# Sequential Edits to a Minibinder Against a TfoX N-Terminal Domain Protein

## The target site and the starting design

F27 is the most distinctive residue of this site: an aromatic side chain carried in a loop of the target, a bacterial TfoX N-terminal domain-containing protein. Around it lie M26, E29, A31, P38, A40 and F41 on strands, and A66, Y67, P68, K71 and Y73 in loops. Basic residues, R104 to K107, line one edge. The site thus offers greasy and aromatic surface bordered by charge.

Target sequence: MATRRETADFILHKLGHPERFSVKAMFGEFALYADGRPVAFICDDQLFVKIMPESAALDRCERGHAYPGSKPYYLVSEDMIGSERELPAILLRMAEVLPLPKARRKKASKG

The binder was a three-helix minibinder of 74 residues. In the starting model, its Y40, L41, Q44, Y50, L58 and R61 all met F27, F53 lay against the strands and Y73, and F17, F59 and V63 covered Y67.

Starting binder sequence: SAMERLLERLVRKAERFVREVYGRDDEELVEAFLEEAIRYLEEQGEAEYYDDFEIDILFARLVRVVRREYRRLQ

This is the structural model for those sequences.
Amino acid sequence: MATRRETADFILHKLGHPERFSVKAMFGEFALYADGRPVAFICDDQLFVKIMPESAALDRCERGHAYPGSKPYYLVSEDMIGSERELPAILLRMAEVLPLPKARRKKASKG
Amino acid sequence: SAMERLLERLVRKAERFVREVYGRDDEELVEAFLEEAIRYLEEQGEAEYYDDFEIDILFARLVRVVRREYRRLQ
């Protein structure tokens, strides 16, 4: 099962700073970006945040796997998204050290 | 091409997944991953560049589809 748009919209709303956070629909799920860098994904209506030194404040979170045997992510439930007040700052600090994704070609757009 | 690089990356992920999760190399199961990946990518249209994180999102989706098929066959 995929992720509902309502879940992605709820997460964006709770994060605040609408000019700094965005989602992109991908393959029935969503990638979450902070300042243009992918910091998390939303899969099966759940928020998976990259484990890295900059996200270590989430270390007490449960670990989730997008699929069996995958690398772990911090699993931030919908309830926790509303209660973890530091989450926006954490995601923005992660973005500061992550590379910008490659520019995406637009084959179907006007040139 | 970007498509060829993406498929190569997905094959490596599928091989690792199958080996680690099912404890064996299974070419038919790896091929099932590729068939689903091609289906999704053809629906997206022309080749797009995906970074490694975005590829992980695609692969997570493929796992759900292929696992459902695998359980059905067991």

Structures and outcomes alike were computed; no effect described here has been tested at the bench. Each candidate was compared with the incumbent, the best design so far, and replaced it only if predicted to be better.

## Q to M at position 44, with E to Q at position 46

Of the incumbent and this double variant, neither was the better predicted binder, so the incumbent stayed. Q44, on helix 2, had lain against the target's F27; M44 made only slight contact with K24 and M26. E46, in the following loop, had no steady partner, and Q46 merely brushed R104. One weak set of contacts probably replaced another.

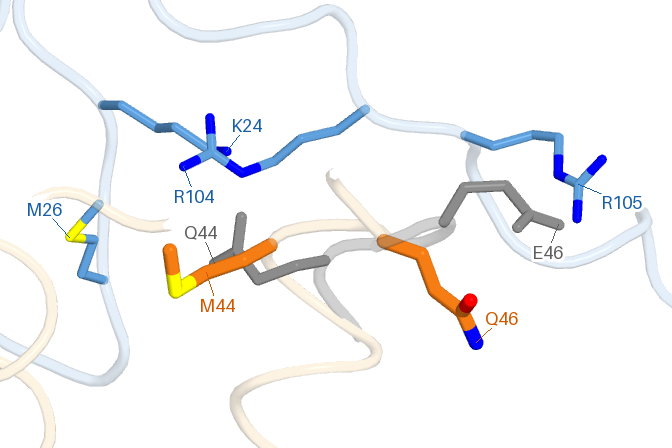
Q to M at position 44 and E to Q at position 46, near target residues K24, M26, R104 and R105; old side chains are gray, new ones orange and the target's residues blue. Each close-up shows one of several predicted models, with close polar atoms joined by dashes; the text goes by what most predictions agree on, which may be fewer bonds.

## D to Q at position 51, with I to V at position 57

If one word had to sum up this pair, it would be neutral: predicted binding was about the same, and the incumbent was retained. D51, in a loop, touched the target only lightly in either form. On helix 3, I57 had reached M26, E29, A31 and F41; the smaller V57 kept only E29 and F41. The salt bridge between the binder's R64 and the target's E29 also disappeared, so neither loss seemed costly here.

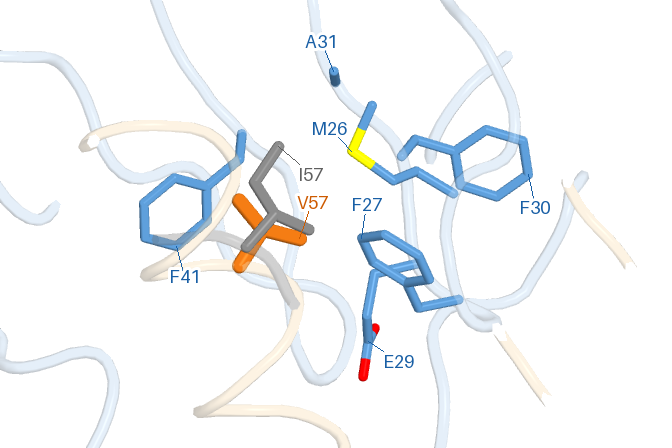
I to V at position 57, beside target residues M26, F27, E29, F30, A31 and F41.

## F to Y at position 53

For the F to Y variant, the predicted strength of binding persisted, and the incumbent was unchanged. F53, on helix 3, had rested on the target's P38, A40, F41, K50 and Y73. Y53 kept all of these but Y73, and its side chain hydrogen-bonded to the backbone of A40 and F41. The aromatic ring was preserved, and the new polar contacts may have offset the loss of Y73 and of the R64 salt bridge with E29.

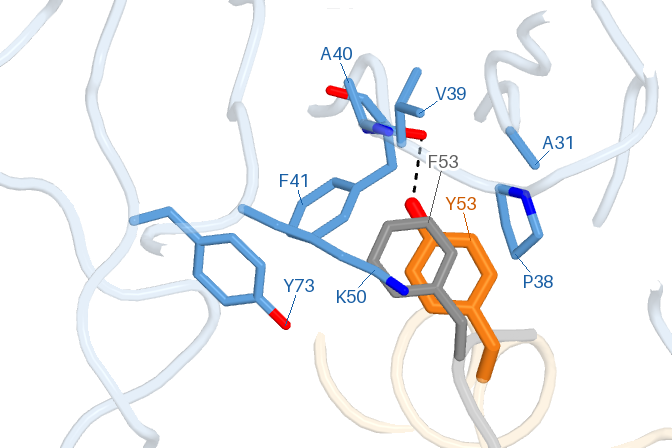
F to Y at position 53, against target residues A31, P38, V39, A40, F41, K50 and Y73.

## F to M at position 17

Entry note: the F to M variant was predicted to bind the target far more tightly than the incumbent, and M17 was carried forward. F17, on helix 1, had covered the target's Y67 and P68, whereas M17 touched only Y67. The gains lay elsewhere: Q44's side chain hydrogen-bonded to the backbone of A25 and F27, and D56 came to rest on Y73. The flexible methionine may have let the rest of the binder settle better, but its own contacts do not explain so large an effect.

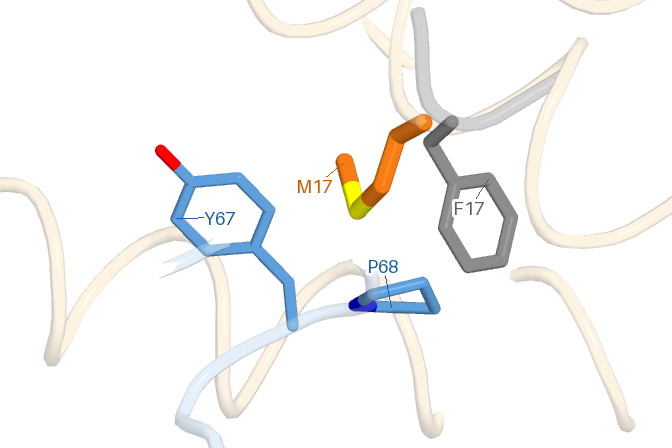
F to M at position 17, near target residues Y67 and P68.

## D to E at position 56, F to M at position 59 and L to T at position 62

With these three edits on helix 3, predicted target binding diminished, and the incumbent stayed. D56 had contacted A66 and Y73, with a hydrogen bond to Y73; E56 kept Y73 but lost A66. Position 59 held on to Y67 in either form, and position 62 touched nothing. Contacts from K13 and M17 to Y67 were also lost, though E54 gained a salt bridge with K24. The edits came together, so the decline cannot be assigned to any one.

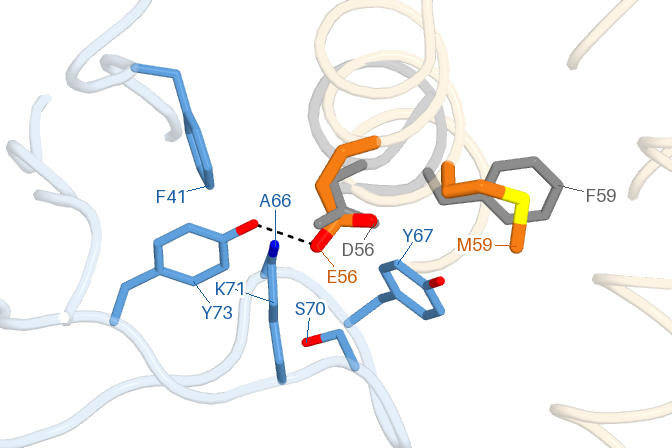
D to E at position 56 and F to M at position 59, near target residues F41, A66, Y67, S70, K71 and Y73.

## F to M at position 53

Carrying M at position 53, the binder was probably weaker than the incumbent, by the model's prediction, and the edit was dropped. M53 met the same target residues as F53 had: P38, A40, F41, K50 and Y73. What it lacked was the aromatic ring, which may suit this mixed patch better than a flexible chain. The binder's K13 also gave up a hydrogen bond to Y67 and came near K71, a like charge.

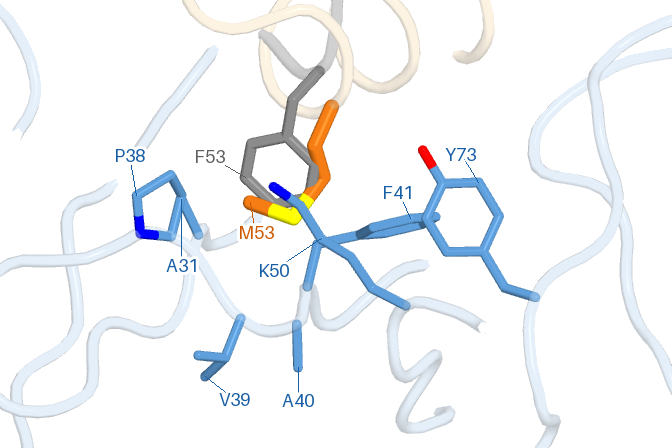
F to M at position 53, against target residues A31, P38, V39, A40, F41, K50 and Y73.

## R to Q at position 67

Of the incumbent and the R to Q variant, neither was predicted to be the better binder; the incumbent stood. R67, late in helix 3, had only grazed the target's P68, and Q67 had no steady contact at all. With so little at stake at the interface, a neutral outcome is unsurprising.

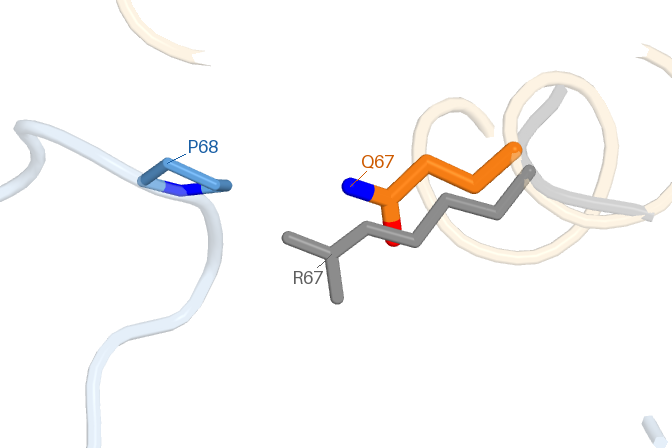
R to Q at position 67, near target residue P68.

## Y to W at position 50, E to Y at position 54 and R to N at position 61

A single word for this trio would be worse, and by a large margin in the prediction; none was kept. In the loop, Y50 had touched M26, F27 and R104, but W50 kept only F27. On helix 3, E54 exchanged its salt bridge with R104 for a tyrosine hydrogen bond to Y33, and R61 lost its salt bridge with E29, N61 turning to F27 instead. Losing two charge pairs probably hurt, though no edit was tested alone.

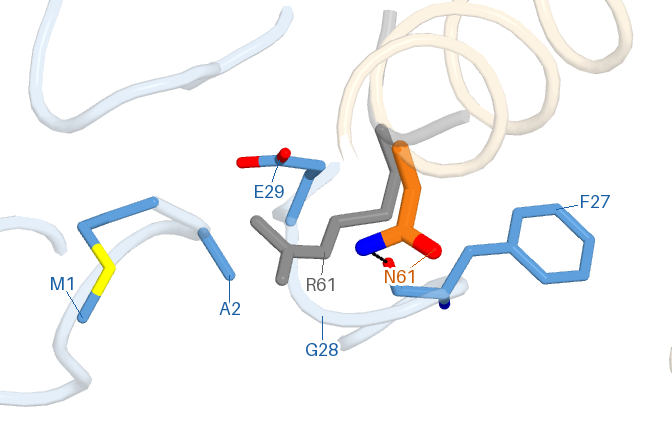
R to N at position 61, near target residues M1, A2, F27, G28 and E29.

## D to E at position 56

For the D to E variant, now tested alone, the predicted strength of binding shrank greatly, and D56 stayed. E56 still hydrogen-bonded to the target's Y73 and gained contact with Y67, but it left A66. Elsewhere, Q44 lost its hydrogen bonds to the backbone of A25 and F27, and E46 its salt bridge with K24. Charge was unchanged, so the longer side chain is the likely difficulty.

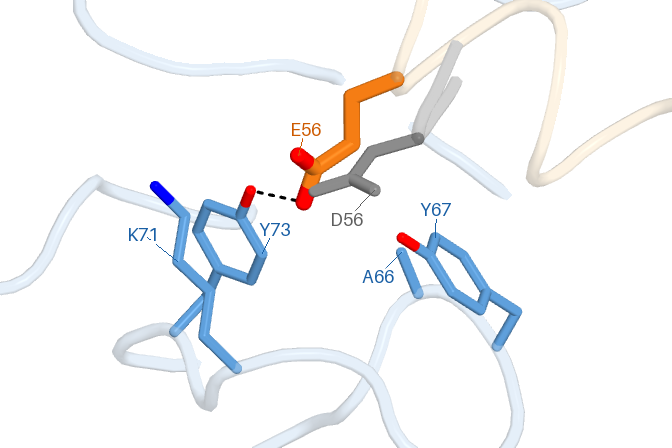
D to E at position 56, near target residues A66, Y67, K71 and Y73.

## E to D at position 20, F to L at position 53 and D to Q at position 56

Entry note: this triple variant was predicted to bind the target less tightly than the incumbent, which was kept. On helix 1, D20 no longer reached P68. L53 retained all of F53's partners and added V39, but without a ring. Q56 still touched Y73, yet lost the hydrogen bond to it, the contact with A66 and the negative charge. Any of these may have contributed.

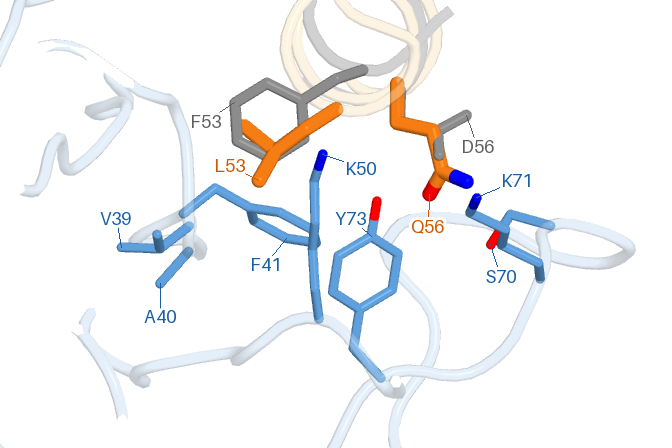
F to L at position 53 and D to Q at position 56, near target residues V39, A40, F41, K50, S70, K71 and Y73.

## E to I at position 46, E to D at position 48 and F to M at position 59

With this triple edit, predicted target binding was enhanced, and all three changes joined M17 in the incumbent. I46 gave up E46's salt bridges with K24 and R104, position 48 touched nothing before or after, and M59 kept F59's contact with Y67. The binder shifted on the target, bringing M3 onto M26 and F27 and L6 onto F27, while K13 and M17 left Y67. Added greasy contact around F27 may have outweighed the lost charge pairs, but the edits were not separated.

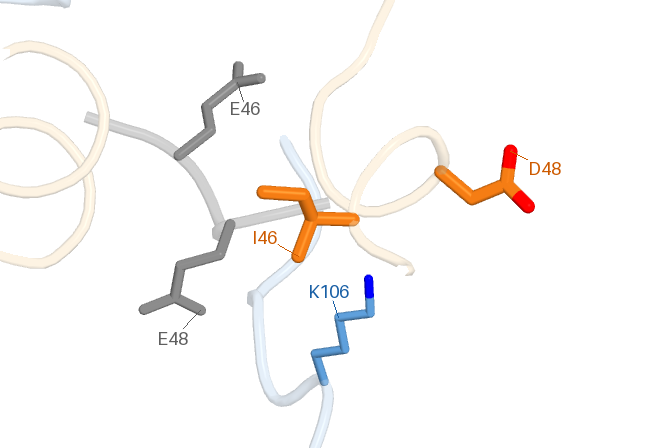
E to I at position 46 and E to D at position 48, near target residue K106.

## D to E at position 56, in the shifted pose

Carrying E at position 56, the binder was probably far weaker than the incumbent, according to the prediction, and D56 was retained. In this pose D56 touched A66 and Y73, with a salt bridge to K71 and a hydrogen bond to Y73. E56 hydrogen-bonded to Y67 and Y73 but lost A66 and K71. The binder moved again, and M3, L6 and Y50 gave up contacts around F27. The extra length again seemed a poor fit.

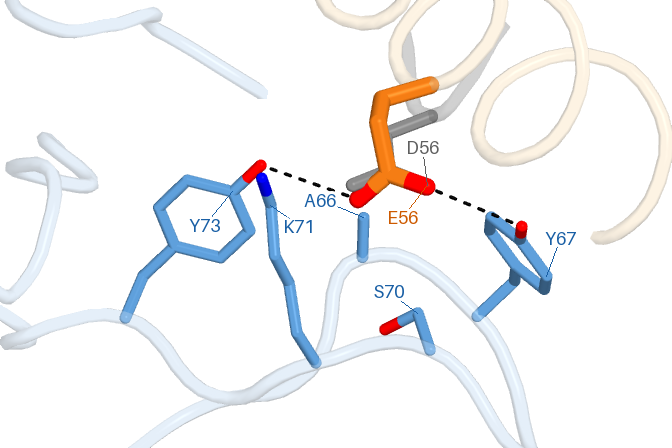
D to E at position 56 in the later incumbent, near target residues A66, Y67, S70, K71 and Y73.

## M to Q at position 3, with I to E at position 46

Of the incumbent and this double variant, the better predicted binder was the incumbent. On helix 1, M3 had covered M26 and F27, whereas Q3 only skimmed K107. E46 regained salt bridges with K24 and R104, but the pose shifted and L6 and L7 left F27. The restored charge pairs apparently did not make up for the lost greasy contact.

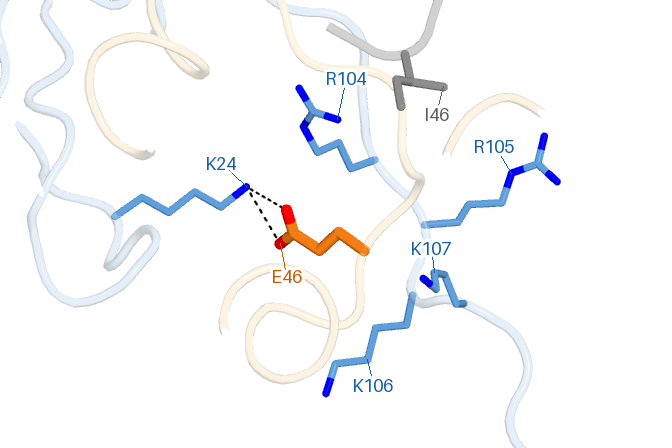
I to E at position 46, near target residues K24, R104, R105, K106 and K107.

## L to V at position 34, I to F at position 46 and L to M at position 58

In a word, this trio was worse, with a large predicted loss, and the incumbent stayed. V34, on helix 2, still met Y67; M58, on helix 3, still met F27; and position 46 remained free of the target. E31, I38 and I57 even gained contacts. The interface therefore does not explain the result, nor can it be pinned on one edit.

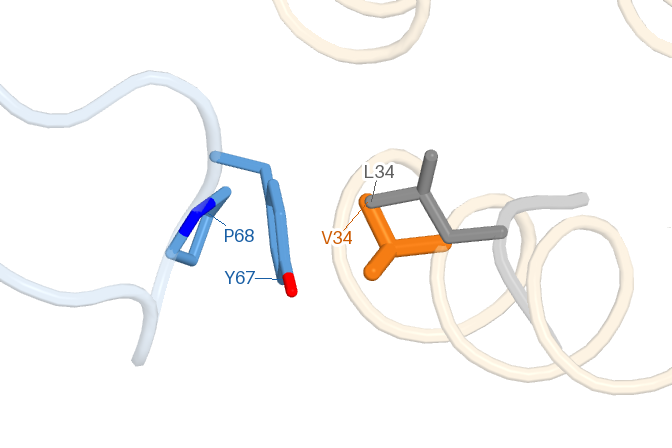
L to V at position 34, near target residues Y67 and P68.

## A to I at position 47

For the A to I variant, the predicted strength of binding shrank greatly, and A47 was kept. This loop residue touched no target residue in either form. Yet D56 lost its salt bridge with K71, and R61 its contact with E29. The bulkier side chain may have disturbed the loop, though the contacts alone do not show how.

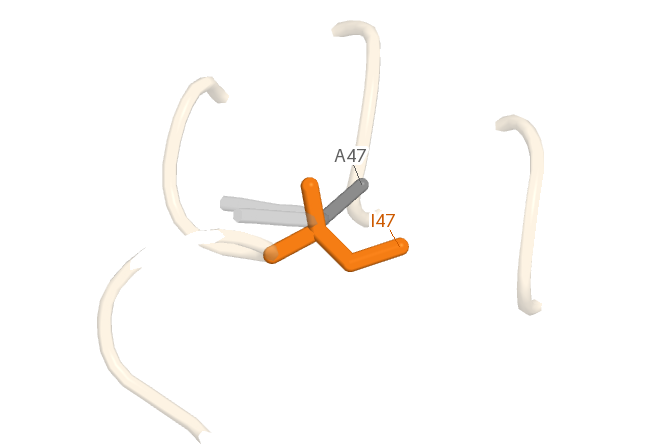
A to I at position 47, with no target residue close enough to be drawn.

## F to I at position 53

Entry note: the F to I variant was predicted to bind the target far less tightly than the incumbent, so F53 remained. F53 had covered A31, P38, A40, F41, K50 and Y73. I53 exchanged A31 for V39 and kept the others, but the pose shifted, and L6 and Y50 lost F27 while V30 lost P68. The smaller, ringless side chain probably filled this patch less well.

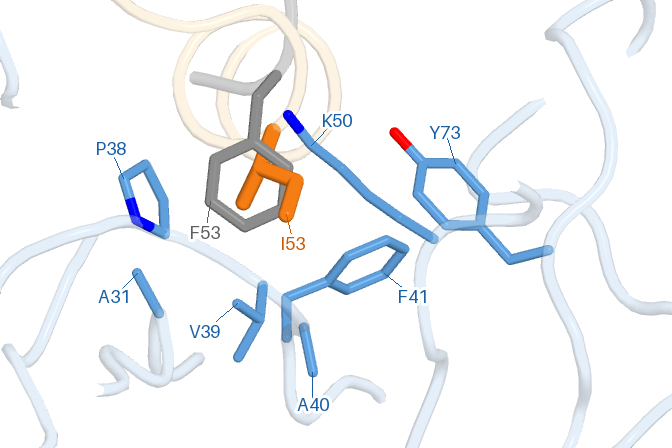
F to I at position 53, against target residues A31, P38, V39, A40, F41, K50 and Y73.

## M to Q at position 3, with Q to N at position 44

With this pair, predicted target binding was enhanced, and both edits were carried forward. Q3 kept M3's contacts with M26 and F27, and its side chain added a hydrogen bond to the backbone of F27. Position 44 touched nothing before or after. The new polar contact is a plausible source of the gain, but N44 was not tested apart from it.

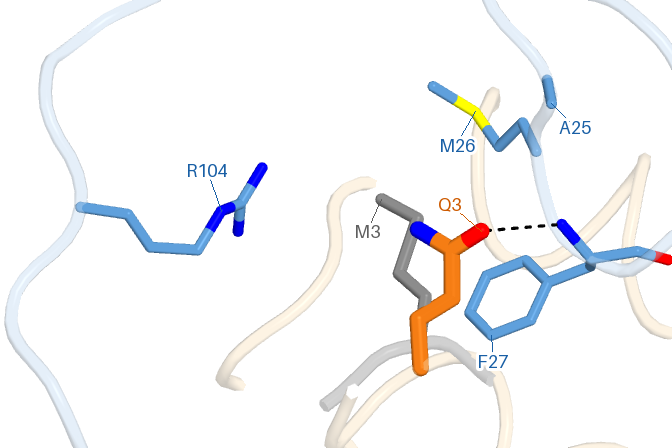
M to Q at position 3, near target residues A25, M26, F27 and R104.

## Q to M at position 3, E to L at position 36 and M to F at position 59

Carrying these three edits, the binder was probably far weaker than the incumbent, by the model's prediction, and none was adopted. M3 touched nothing, losing Q3's contacts with M26 and F27 and its hydrogen bond. Position 36, on helix 2, was away from the target throughout, and F59 still met Y67. The pose shifted, trading L6 and L7 on F27 for Y40 and L41. Losing Q3's contacts may have mattered, but the edits were not separated.

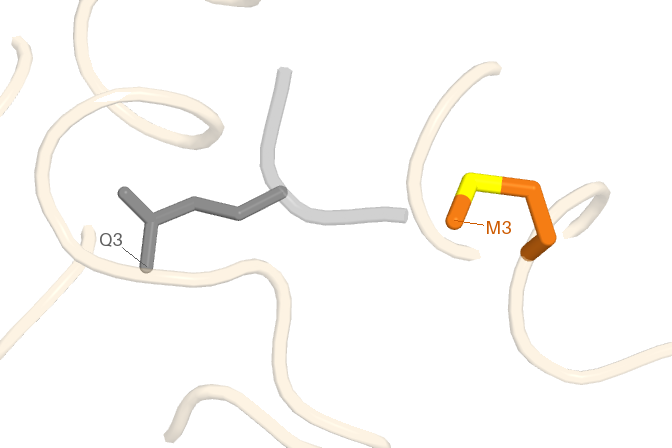
Q to M at position 3, with no target residue close enough to be drawn.

## The final design

The overall best was the incumbent carrying Q3, M17, N44, I46, D48 and M59, predicted to be a far better binder than the starting design.

Final binder sequence: SAQERLLERLVRKAERMVREVYGRDDEELVEAFLEEAIRYLEENGIADYYDDFEIDILMARLVRVVRREYRRLQ

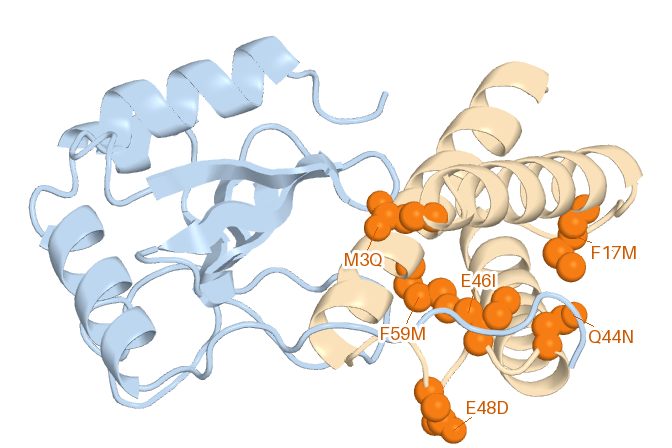
The whole final complex, with the target in pale blue, the binder in pale orange and the side chains that differ from the start as orange spheres.

## What this target wants from a binder

The predictions favored a greasy surface around F27 and Y67, with polar and charged groups placed precisely at its edges. In the final model L6, L7, Y50 and L58 surrounded F27, while L34, M59 and V63 covered Y67.

Position 53 called for an aromatic side chain. Tyrosine matched phenylalanine in the starting design, whereas methionine and isoleucine, each tested alone, were predicted to be worse; leucine also fell short, but in company. Position 56 called for aspartate, near A66, K71 and Y73. Glutamate, with the same charge but greater length, was far worse both times it was tested alone.

Position 17 favored methionine over phenylalanine, for reasons its contacts leave open. Position 3 seemed to suit glutamine when it could reach both F27's side chain and its backbone; when it could not, alongside a change at position 46, the benefit was absent. Isoleucine at 46 and methionine at 59 belonged to a favorable combination, but their separate worth is unknown.

Charge pairs in the final model, E54 with R104, D56 with K71, R61 with E29 and R64 with D44, matched the target's edges. Not every such pair was essential: E46's were given up in a better candidate.

The predictions advise against replacing the ring at 53, lengthening the acid at 56 or enlarging A47, even though A47 never touched the target. They also warn against judging an edit by its contact partners alone, since several candidates kept theirs and still fared worse.